# Fitting a minibinder to the surface loops of an amidase

The surface covered by this binder was built mostly from loops of the target, an N-acetylmuramoyl-L-alanine amidase domain-containing protein. It offered a patch of aromatic and proline rings, a polar loop with accessible backbone, and acidic side chains.

Target sequence: MTIAEFRQELIDKRDYFYQFPWPATTYGHWTAGRYFTTFNDYHFNVDGDGEIIYTRPLDEVPKATWHRNTGSIAIALCCCYNARPNDMGEYPPTEAQIETLAKMFAVIAEVFDNPIDREHFMTHGEAANDDGYGLYSGEPDCRWDLEQLCDQDEIGTGGDILRGKAQWYLENGV

Starting minibinder, 63 residues: RRIPRIKKRYFRKMLLKKGAGLSPEAFKAFVAEQFEKHFGQQGESLEDYGFDSVDELIEDLFN

Here is the predicted structure of the unmutated complex.
């Protein structure tokens, strides 16, 4: 789907999100899979070419972020099969995936009139860190999605990078 | 784990606004109703957030 189609679908489903006492929150994920394998746990997947794939209706609760799914939007990059800290492996996030996710954040922020901050737009890794199951928690099934966007980035910076790009798109146009 | 900070803040705000003027007993019943509406109908329970009772939930929300 195009960015324009994505914007229209958010507008069409906006009232569903307004039923909750909290604002629409957005969680960025990676699938821990390959570039063209999608999962319907998320509302959207972004494939290796940066194409938006609509995989679960926006008015359905996603199966994405523990205790944060209700009233949330879940978006996953199809990437990071066998990723490890400082070694994204054979399927690192592509530039197209990162730019598309940032554009999607900007469009969500515009449609819902929400600021692009860490409360409204998180990575799954950031949510996991806040909730005690992050990369350094000691939990065997830890989550660290998008804490790092490439091998050279410092771990824990991915969310700030995505929000920074999204803020630029919000101000300048997608 | 407890209710995420953003959900807790907005849920508390809504309870205070819509529950204004209720007796303590009526307010407790209102909190239980609103928790069922916004969490329970989405498949989450008090136990999922580590609460044994609505009283514990109220303690967490307001203290």
């Amino acid at each position: 789907m195009t960015i324009a189609e994505f914007r229209q679908e958010l507008i069409d489903k906006r009232d569903y999100f307004y039923q909750f006492p909290w604002p629409a929150t957005t969680y960025g994920h990676w699938t821990a899979g390959r570039y063209f394998t999608t999962f319907n746990d998320y509302h959207f997947n972004v494939d290796g070419d940066g194409e938006i794939i609509y995989t679960r209706p926006l008015d359905e609760v996603p199966k994405a972020t523990w205790h944060r799914n209700t009233g949330s939007i879940a978006i996953a990059l199809c990437c990071c099969y066998n990723a490890r800290p400082n070694d994204m492996g054979e399927y690192p996030p592509t530039e197209a995936q990162i730019e598309t996710l940032a554009k999607m954040f900007a469009v969500i922020a515009e449609v819902f009139d929400n600021p692009i901050d860490r409360e409204h737009f998180m990575t799954h890794g950031e949510a996991a860190n806040d909730d005690g199951y992050g990369l350094y928690s000691g939990e065997p099934d830890c989550r660290w999605d998008l804490e790092q966007l490439c091998d050279q980035d410092e771990i824990g910076t991915g969310g700030d990078i995505l929000r920074g790009k999204a803020q630029w798109y919000l101000e300048n146009g997608v | 784990r407890r209710i995420p900070r953003i959900k807790k803040r907005y849920f508390r705000k809504m309870l205070l606004k819509k529950g204004a003027g209720l007796s303590p007993e009526a307010f407790k019943a209102f909190v239980a109703e609103q928790f069922e509406k916004h969490f329970g109908q989405q498949g989450e329970s008090l136990e999922d957030y580590g609460f044994d009772s609505v009283d514990e939930l109220i303690e967490d929300l307001f203290n």

All structures and changes in binding described here were computed, and none was measured. Each design was made from, and compared with, the best one so far, called the parent sequence. Replacements always refer to the binder.

## 1. R1F/E44F/Y49T

Three binder loop residues changed. Arg1 had hydrogen-bonded to the backbone of target Asp131, Glu44 had grazed target His67 and Thr70, and Tyr49 had leaned on that histidine and bonded to its backbone.

Predicted affinity fell. The binder could not be placed reliably, so the loss of two hydrogen-bonding side chains is only a possible explanation.

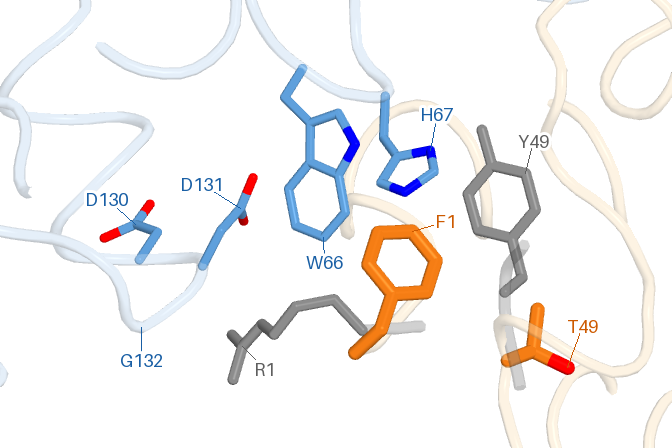
R1F and Y49T near target His67 and Asp131, with old side chains gray, new ones orange and target residues blue. The close-ups each come from a single predicted structure, whose polar contacts are dashed; the text follows the consensus of the predictions, so the two can differ.

## 2. K7R

Lys7, in the binder's first helix, lay against target Trp22 and hydrogen-bonded to the backbone of target His67 and Thr70.

With arginine, predicted affinity rose, and this became the parent sequence. Arg7 lay against target Trp22 and Arg68, bonding to the backbone of Arg68 and to both backbone and side chain of Thr70. Its flat guanidinium group, rich in hydrogen-bond donors, probably suited this cluster of oxygens well enough to outweigh contacts lost by binder Ile6 and Tyr49.

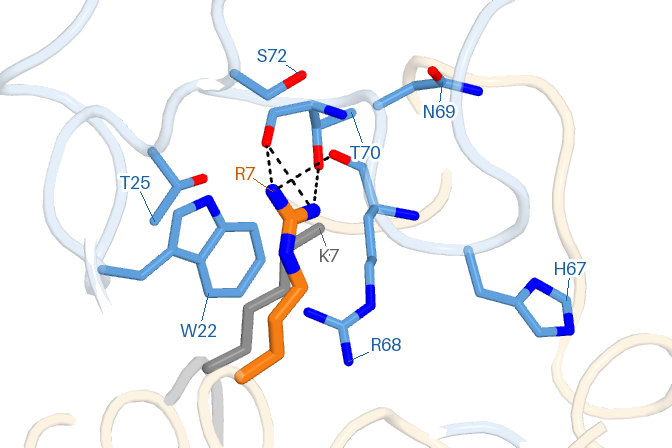
K7R with target Trp22, Arg68 and Thr70.

## 3. P4N/R7N

Asparagine replaced both Arg7 and the binder's loop residue Pro4, which had touched target His67, Arg68 and Asp131.

Predicted affinity was far lower, and no dependable binding mode emerged. Asparagine was probably too short to reproduce the arginine's bonds, though either replacement could have contributed.

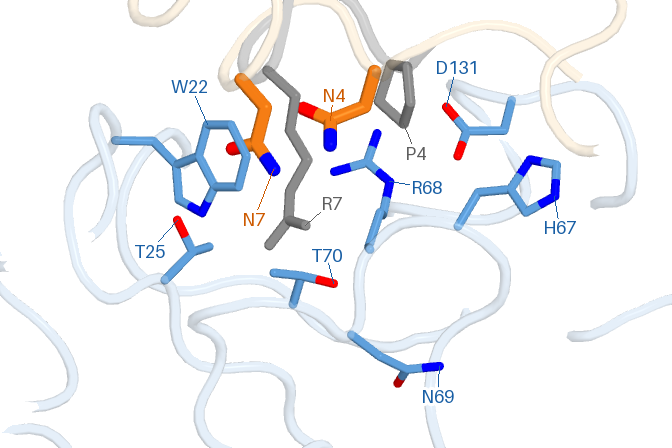
R7N and P4N with target Trp22, Arg68 and Asp131.

## 4. I6A/R7P/D48G

Arg7 was replaced along with its helical neighbor Ile6, which touched target Glu119, and binder loop residue Asp48, whose backbone bonded to target His67.

Predicted affinity fell sharply. Pro7 retained only the contact with target Trp22, Ala6 had no stable partner, and Gly48 merely brushed target His67. Proline cannot donate the arginine's hydrogen bonds and may also have disturbed the helix.

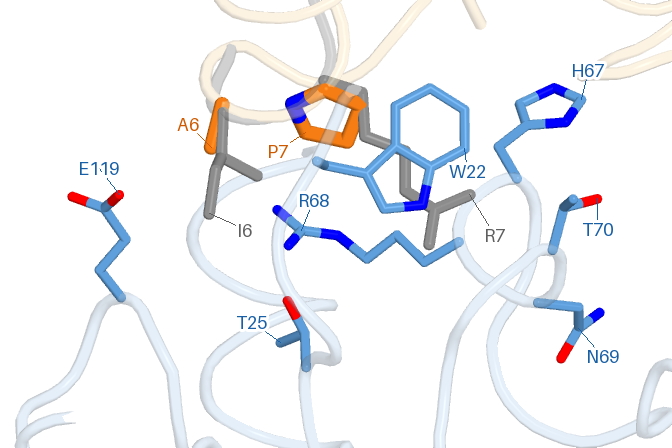
R7P and I6A with target Trp22, Thr70 and Glu119.

## 5. H38Y/Q42E

In the binder's second helix, His38 rested on target Pro21 and bonded through its backbone to target Thr70. Gln42 touched target Val61 and Thr70.

Predicted affinity was higher, and both replacements were carried forward. Tyr38 covered target Phe20 as well as Pro21, while Glu42 added hydrogen bonds to target Asn69 and the Thr70 backbone. The gain could have come from broader ring contact, the new bonds, or both.

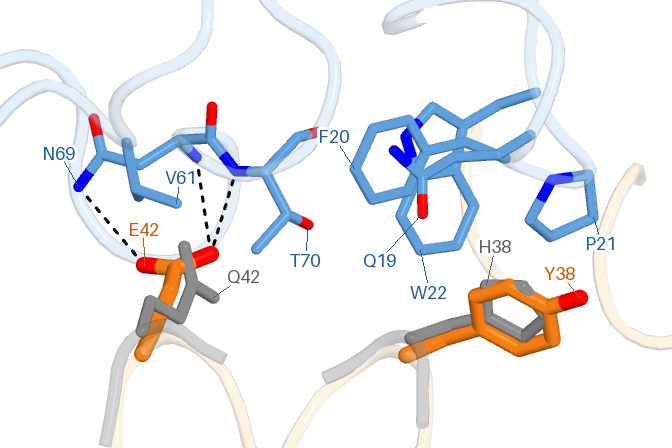
H38Y and Q42E with target Phe20, Pro21, Asn69 and Thr70.

## 6. Y38M

Methionine replaced the binder's new tyrosine over target Phe20 and Pro21.

This lowered predicted affinity. Met38 reached the same two residues, but binder Arg7 lost its bond to the side chain of target Thr70. A broad, rigid ring may have seated the binder more steadily than a flexible chain.

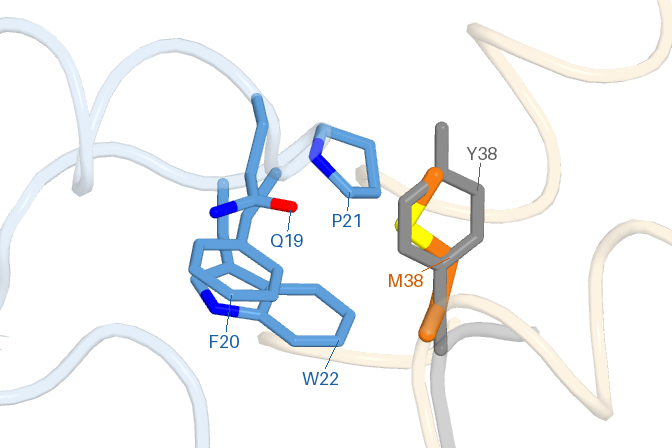
Y38M beside target Phe20 and Pro21.

## 7. E42S/E44L/Y49T

In the parent sequence, Glu42 bonded to target Asn69 and Thr70, Glu44 bonded to target His67, and Tyr49 lay against that histidine.

A large fall in predicted affinity followed. Ser42 made no lasting contact, Leu44 met target Trp66 instead, and Thr49 stayed against target His67. The new hydrophobic contact apparently did not repay the lost polar ones.

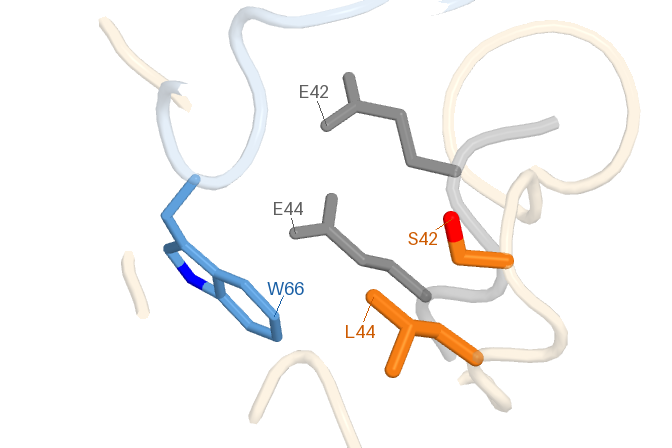
E42S and E44L near target Trp66, with the old binder laid onto the new pose.

## 8. P4Y/R7L/M14V

Binder Pro4 had touched target His67 and Arg68, Arg7 had bonded to the same loop, and Met14, further along the first helix, had covered target Pro21.

Predicted affinity dropped steeply, leaving the complex too uncertain to read contacts from. Leucine's inability to make side-chain hydrogen bonds is a plausible cause, but the other replacements cannot be excluded.

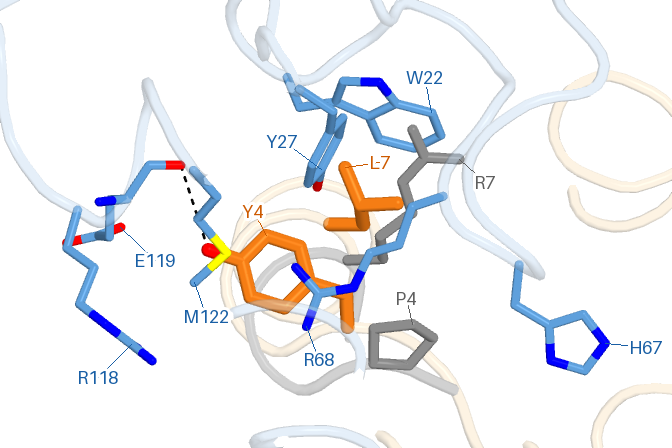
R7L and P4Y with target Trp22, His67 and Arg68.

## 9. F39A/E42K

On the binder's second helix, Phe39 sat against target Trp22, and Glu42 engaged target Val61, Asn69 and Thr70.

The pair gave much lower predicted affinity and no trustworthy placement. Removing an aromatic partner for the tryptophan and reversing a charge could each have been costly.

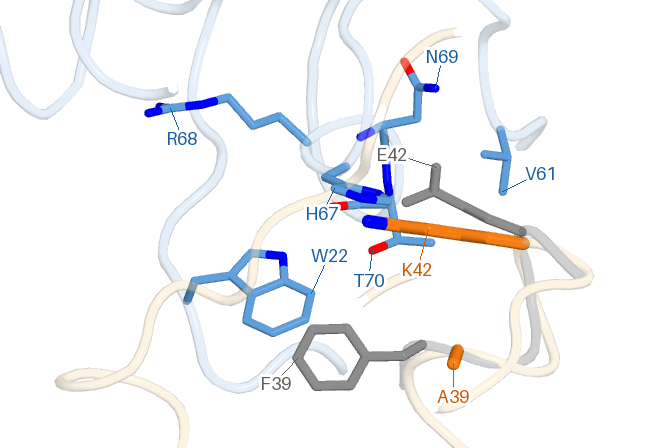
E42K and F39A near target Trp22, Val61 and Asn69, with the variant laid onto the earlier design's pose.

## 10. I6R/R7Y/Y10F

All three positions lay in the binder's first helix. Ile6 touched target Glu119, Arg7 held target Arg68 and Thr70, and Tyr10 covered target Pro21, Trp22 and Pro23 while bonding to Glu119.

Predicted affinity was lower. Arg6 gained a salt bridge to target Glu119 and further hydrogen bonds, while Phe10 kept the ring contacts but lost its bond. Tyr7 stayed against target Trp22 and Arg68 but bonded to target Tyr27 instead. The added interactions seemingly did not make up for those surrendered.

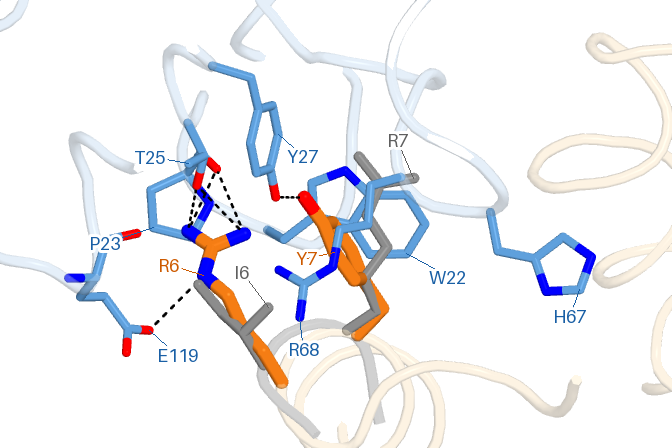
R7Y and I6R with target Trp22, Tyr27 and Glu119.

## 11. R2N/E59D

Binder Arg2, in the opening loop, only skimmed target His67, and Glu59, in the third helix, had no regular contact with the target.

Predicted affinity was essentially unchanged, and the parent sequence stayed. Asn2 and Asp59 were just as peripheral, which probably explains the tolerance.

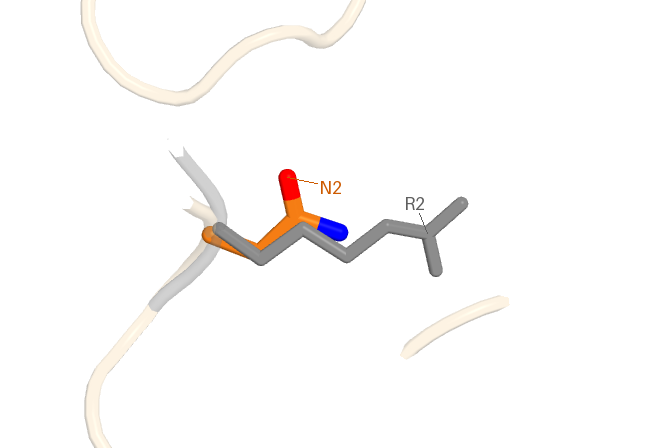
R2N, with no target residue near enough to be drawn.

## 12. E42T/E44N

Shorter, neutral residues replaced two binder glutamates, Glu42 bonded to target Asn69 and Thr70, and Glu44 to target His67.

Predicted affinity declined. Thr42 touched only target Val61, and Asn44 hardly reached the histidine. Although binder Arg7 gained a bond to target Thr25, the loss of reach or charge probably mattered more.

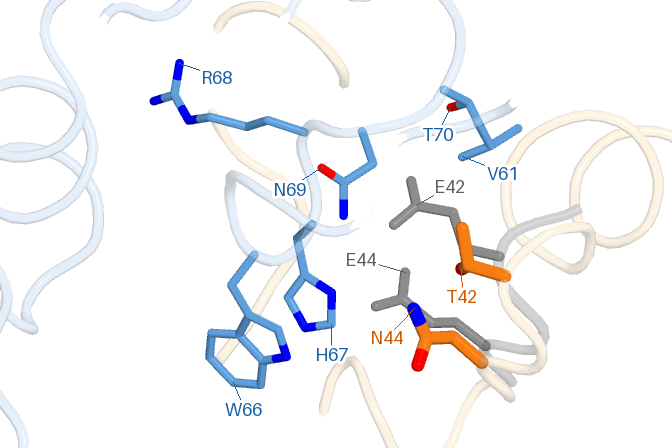
E42T and E44N with target Val61, His67 and Asn69.

## 13. I6H/R7K

Histidine replaced binder Ile6 beside target Glu119, and Arg7, bonded to target Arg68 and Thr70, reverted to lysine.

The result was lower predicted affinity. His6 made only glancing contacts. Lys7 bonded to target Thr70 and the His67 backbone but lacked the arginine's backbone bonds to target Arg68 and Thr70, consistent with the preference in design 2.

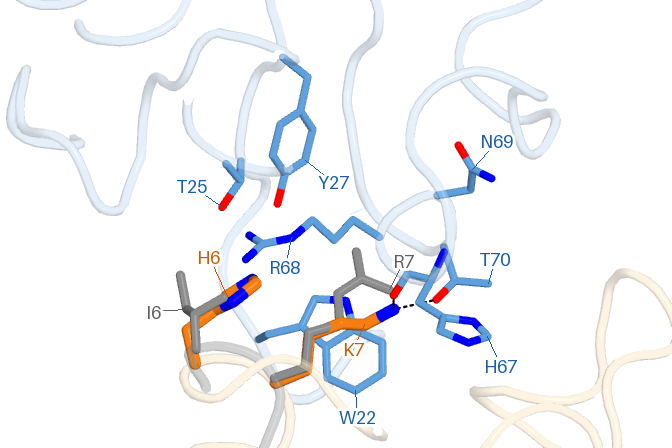
R7K and I6H with target Thr25, His67, Arg68 and Thr70.

## 14. R1L/R2N/P4A

In the binder's opening loop, Arg1 now rested on target Trp66, Arg2 skimmed target His67, and Pro4 touched target His67 and Arg68.

Predicted affinity rose, and all three replacements entered the parent sequence. Leu1 formed a backbone-to-backbone bond with target Asp131, Asn2 remained marginal, and Ala4 touched target Arg68. Binder Ile6 gained contacts with target Pro23, Thr25 and His120. The altered loop may have let the first helix settle closer, though no single replacement can be credited.

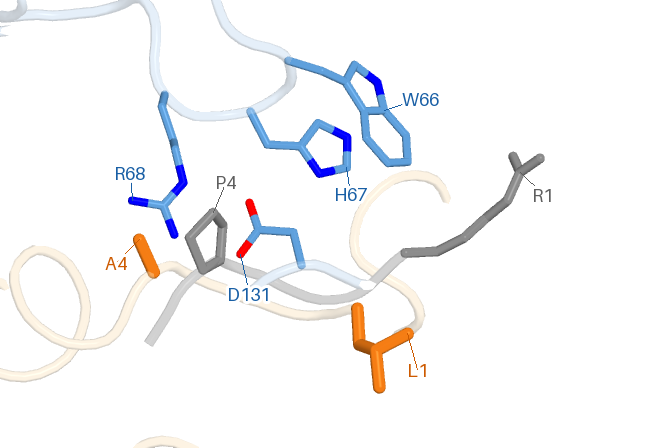
R1L and P4A with target Trp66, Arg68 and Asp131.

## 15. R7I

Binder Arg7 still lay against target Trp22 and Arg68 and bonded to target Arg68 and Thr70.

With isoleucine there, predicted affinity fell a long way. Ile7 kept only the tryptophan contact, and binder Tyr38 lost a backbone bond to target Thr70. This single replacement suggests that hydrophobic contact could not substitute for arginine's reach and polar tip.

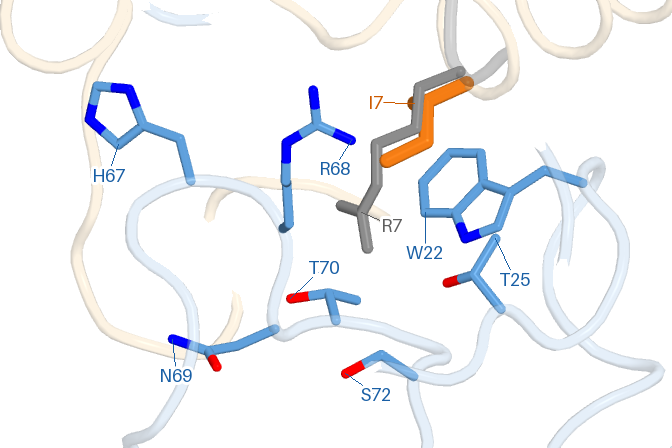
R7I with target Trp22, Arg68 and Thr70.

## 16. A4W

Tryptophan replaced the binder's loop alanine next to target Arg68.

Predicted affinity was much lower. Trp4 found no stable partner, and binder Ile6 lost target Pro23, Thr25 and His120, although Leu1 picked up new contacts. The bulky ring probably forced the loop to rearrange and unseated the start of the helix.

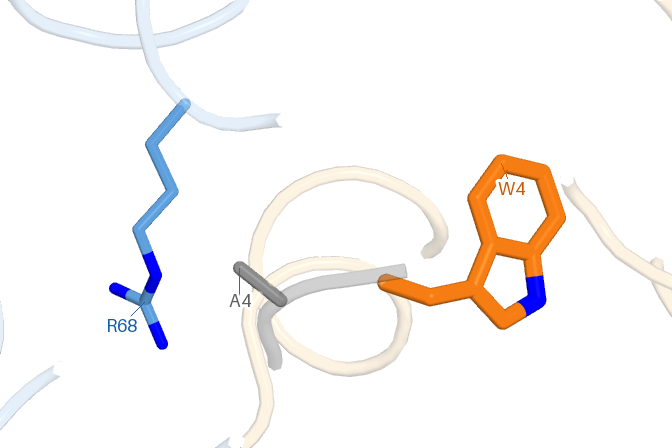
A4W with target Arg68.

## 17. E42R

In this parent sequence, Glu42 of the second helix touched only target Val61, without its earlier hydrogen bonds.

Reversing its charge lowered predicted affinity. Arg42 lay against target Thr70, to which binder Arg7 and Tyr38 each lost a bond. A long, positive side chain may have crowded that network or repelled binder Arg7.

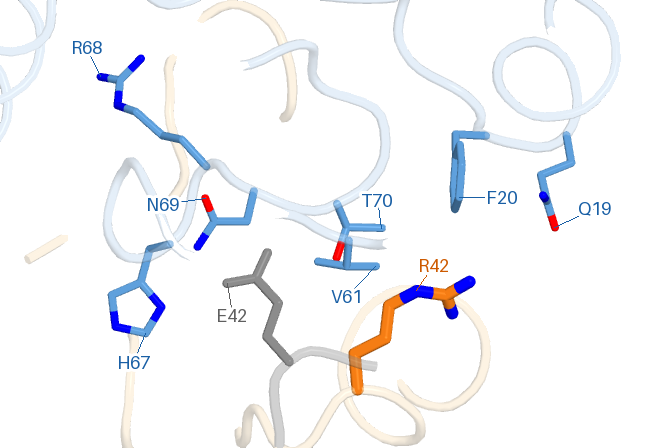
E42R with target Val61 and Thr70.

## 18. L1I/D48Y

Both positions were in binder loops. Leu1 bonded through its backbone to target Asp131, while Asp48 lay at the fringe of target His67.

Predicted affinity fell. Tyr48 bonded to target Trp66 and His67, but Ile1 lost steady contact, and binder Tyr38 and Glu44 lost their bonds to target Thr70 and His67, respectively. The local gain seems to have been outweighed by losses elsewhere.

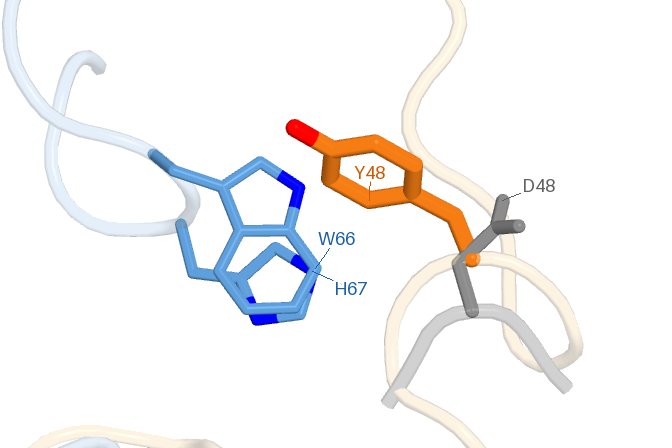
D48Y with target Trp66 and His67.

## The final design and what the target wants

Design 14 was the best overall, carrying R1L/R2N/P4A/K7R/H38Y/Q42E. Its interface was confidently modelled, and its predicted affinity was far higher than that of the start.

Final sequence: LNIARIRKRYFRKMLLKKGAGLSPEAFKAFVAEQFEKYFGQEGESLEDYGFDSVDELIEDLFN

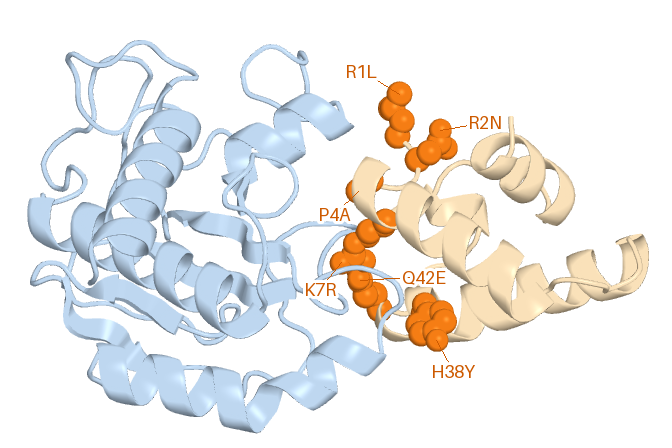
The final complex, with the target pale blue, the binder pale orange and side chains that differ from the start as orange spheres.

The predictions most clearly favor arginine at binder position 7, lying against target Trp22 and bonding to target Arg68 and Thr70. They also favor covering the target's rings from Phe20 to Pro23. Tyrosine did this better than methionine at binder position 38, supported by Tyr10, Met14 and Phe39, although those three were never changed alone.

Around this core, the favored binder had a small residue at position 4, Ile6 nestled against target Pro23, Thr25, Glu119 and His120, and glutamate at position 42. Binder Glu44 and Tyr49 held target His67, and the unvaried Arg9 formed a salt bridge with target Glu119.

The predictions argue against replacing binder Arg7, adding bulk at position 4 or putting positive charge at position 42, and less directly against shortening the glutamates at positions 42 and 44. They favor new contacts that leave the arginine's network around target Thr70 intact.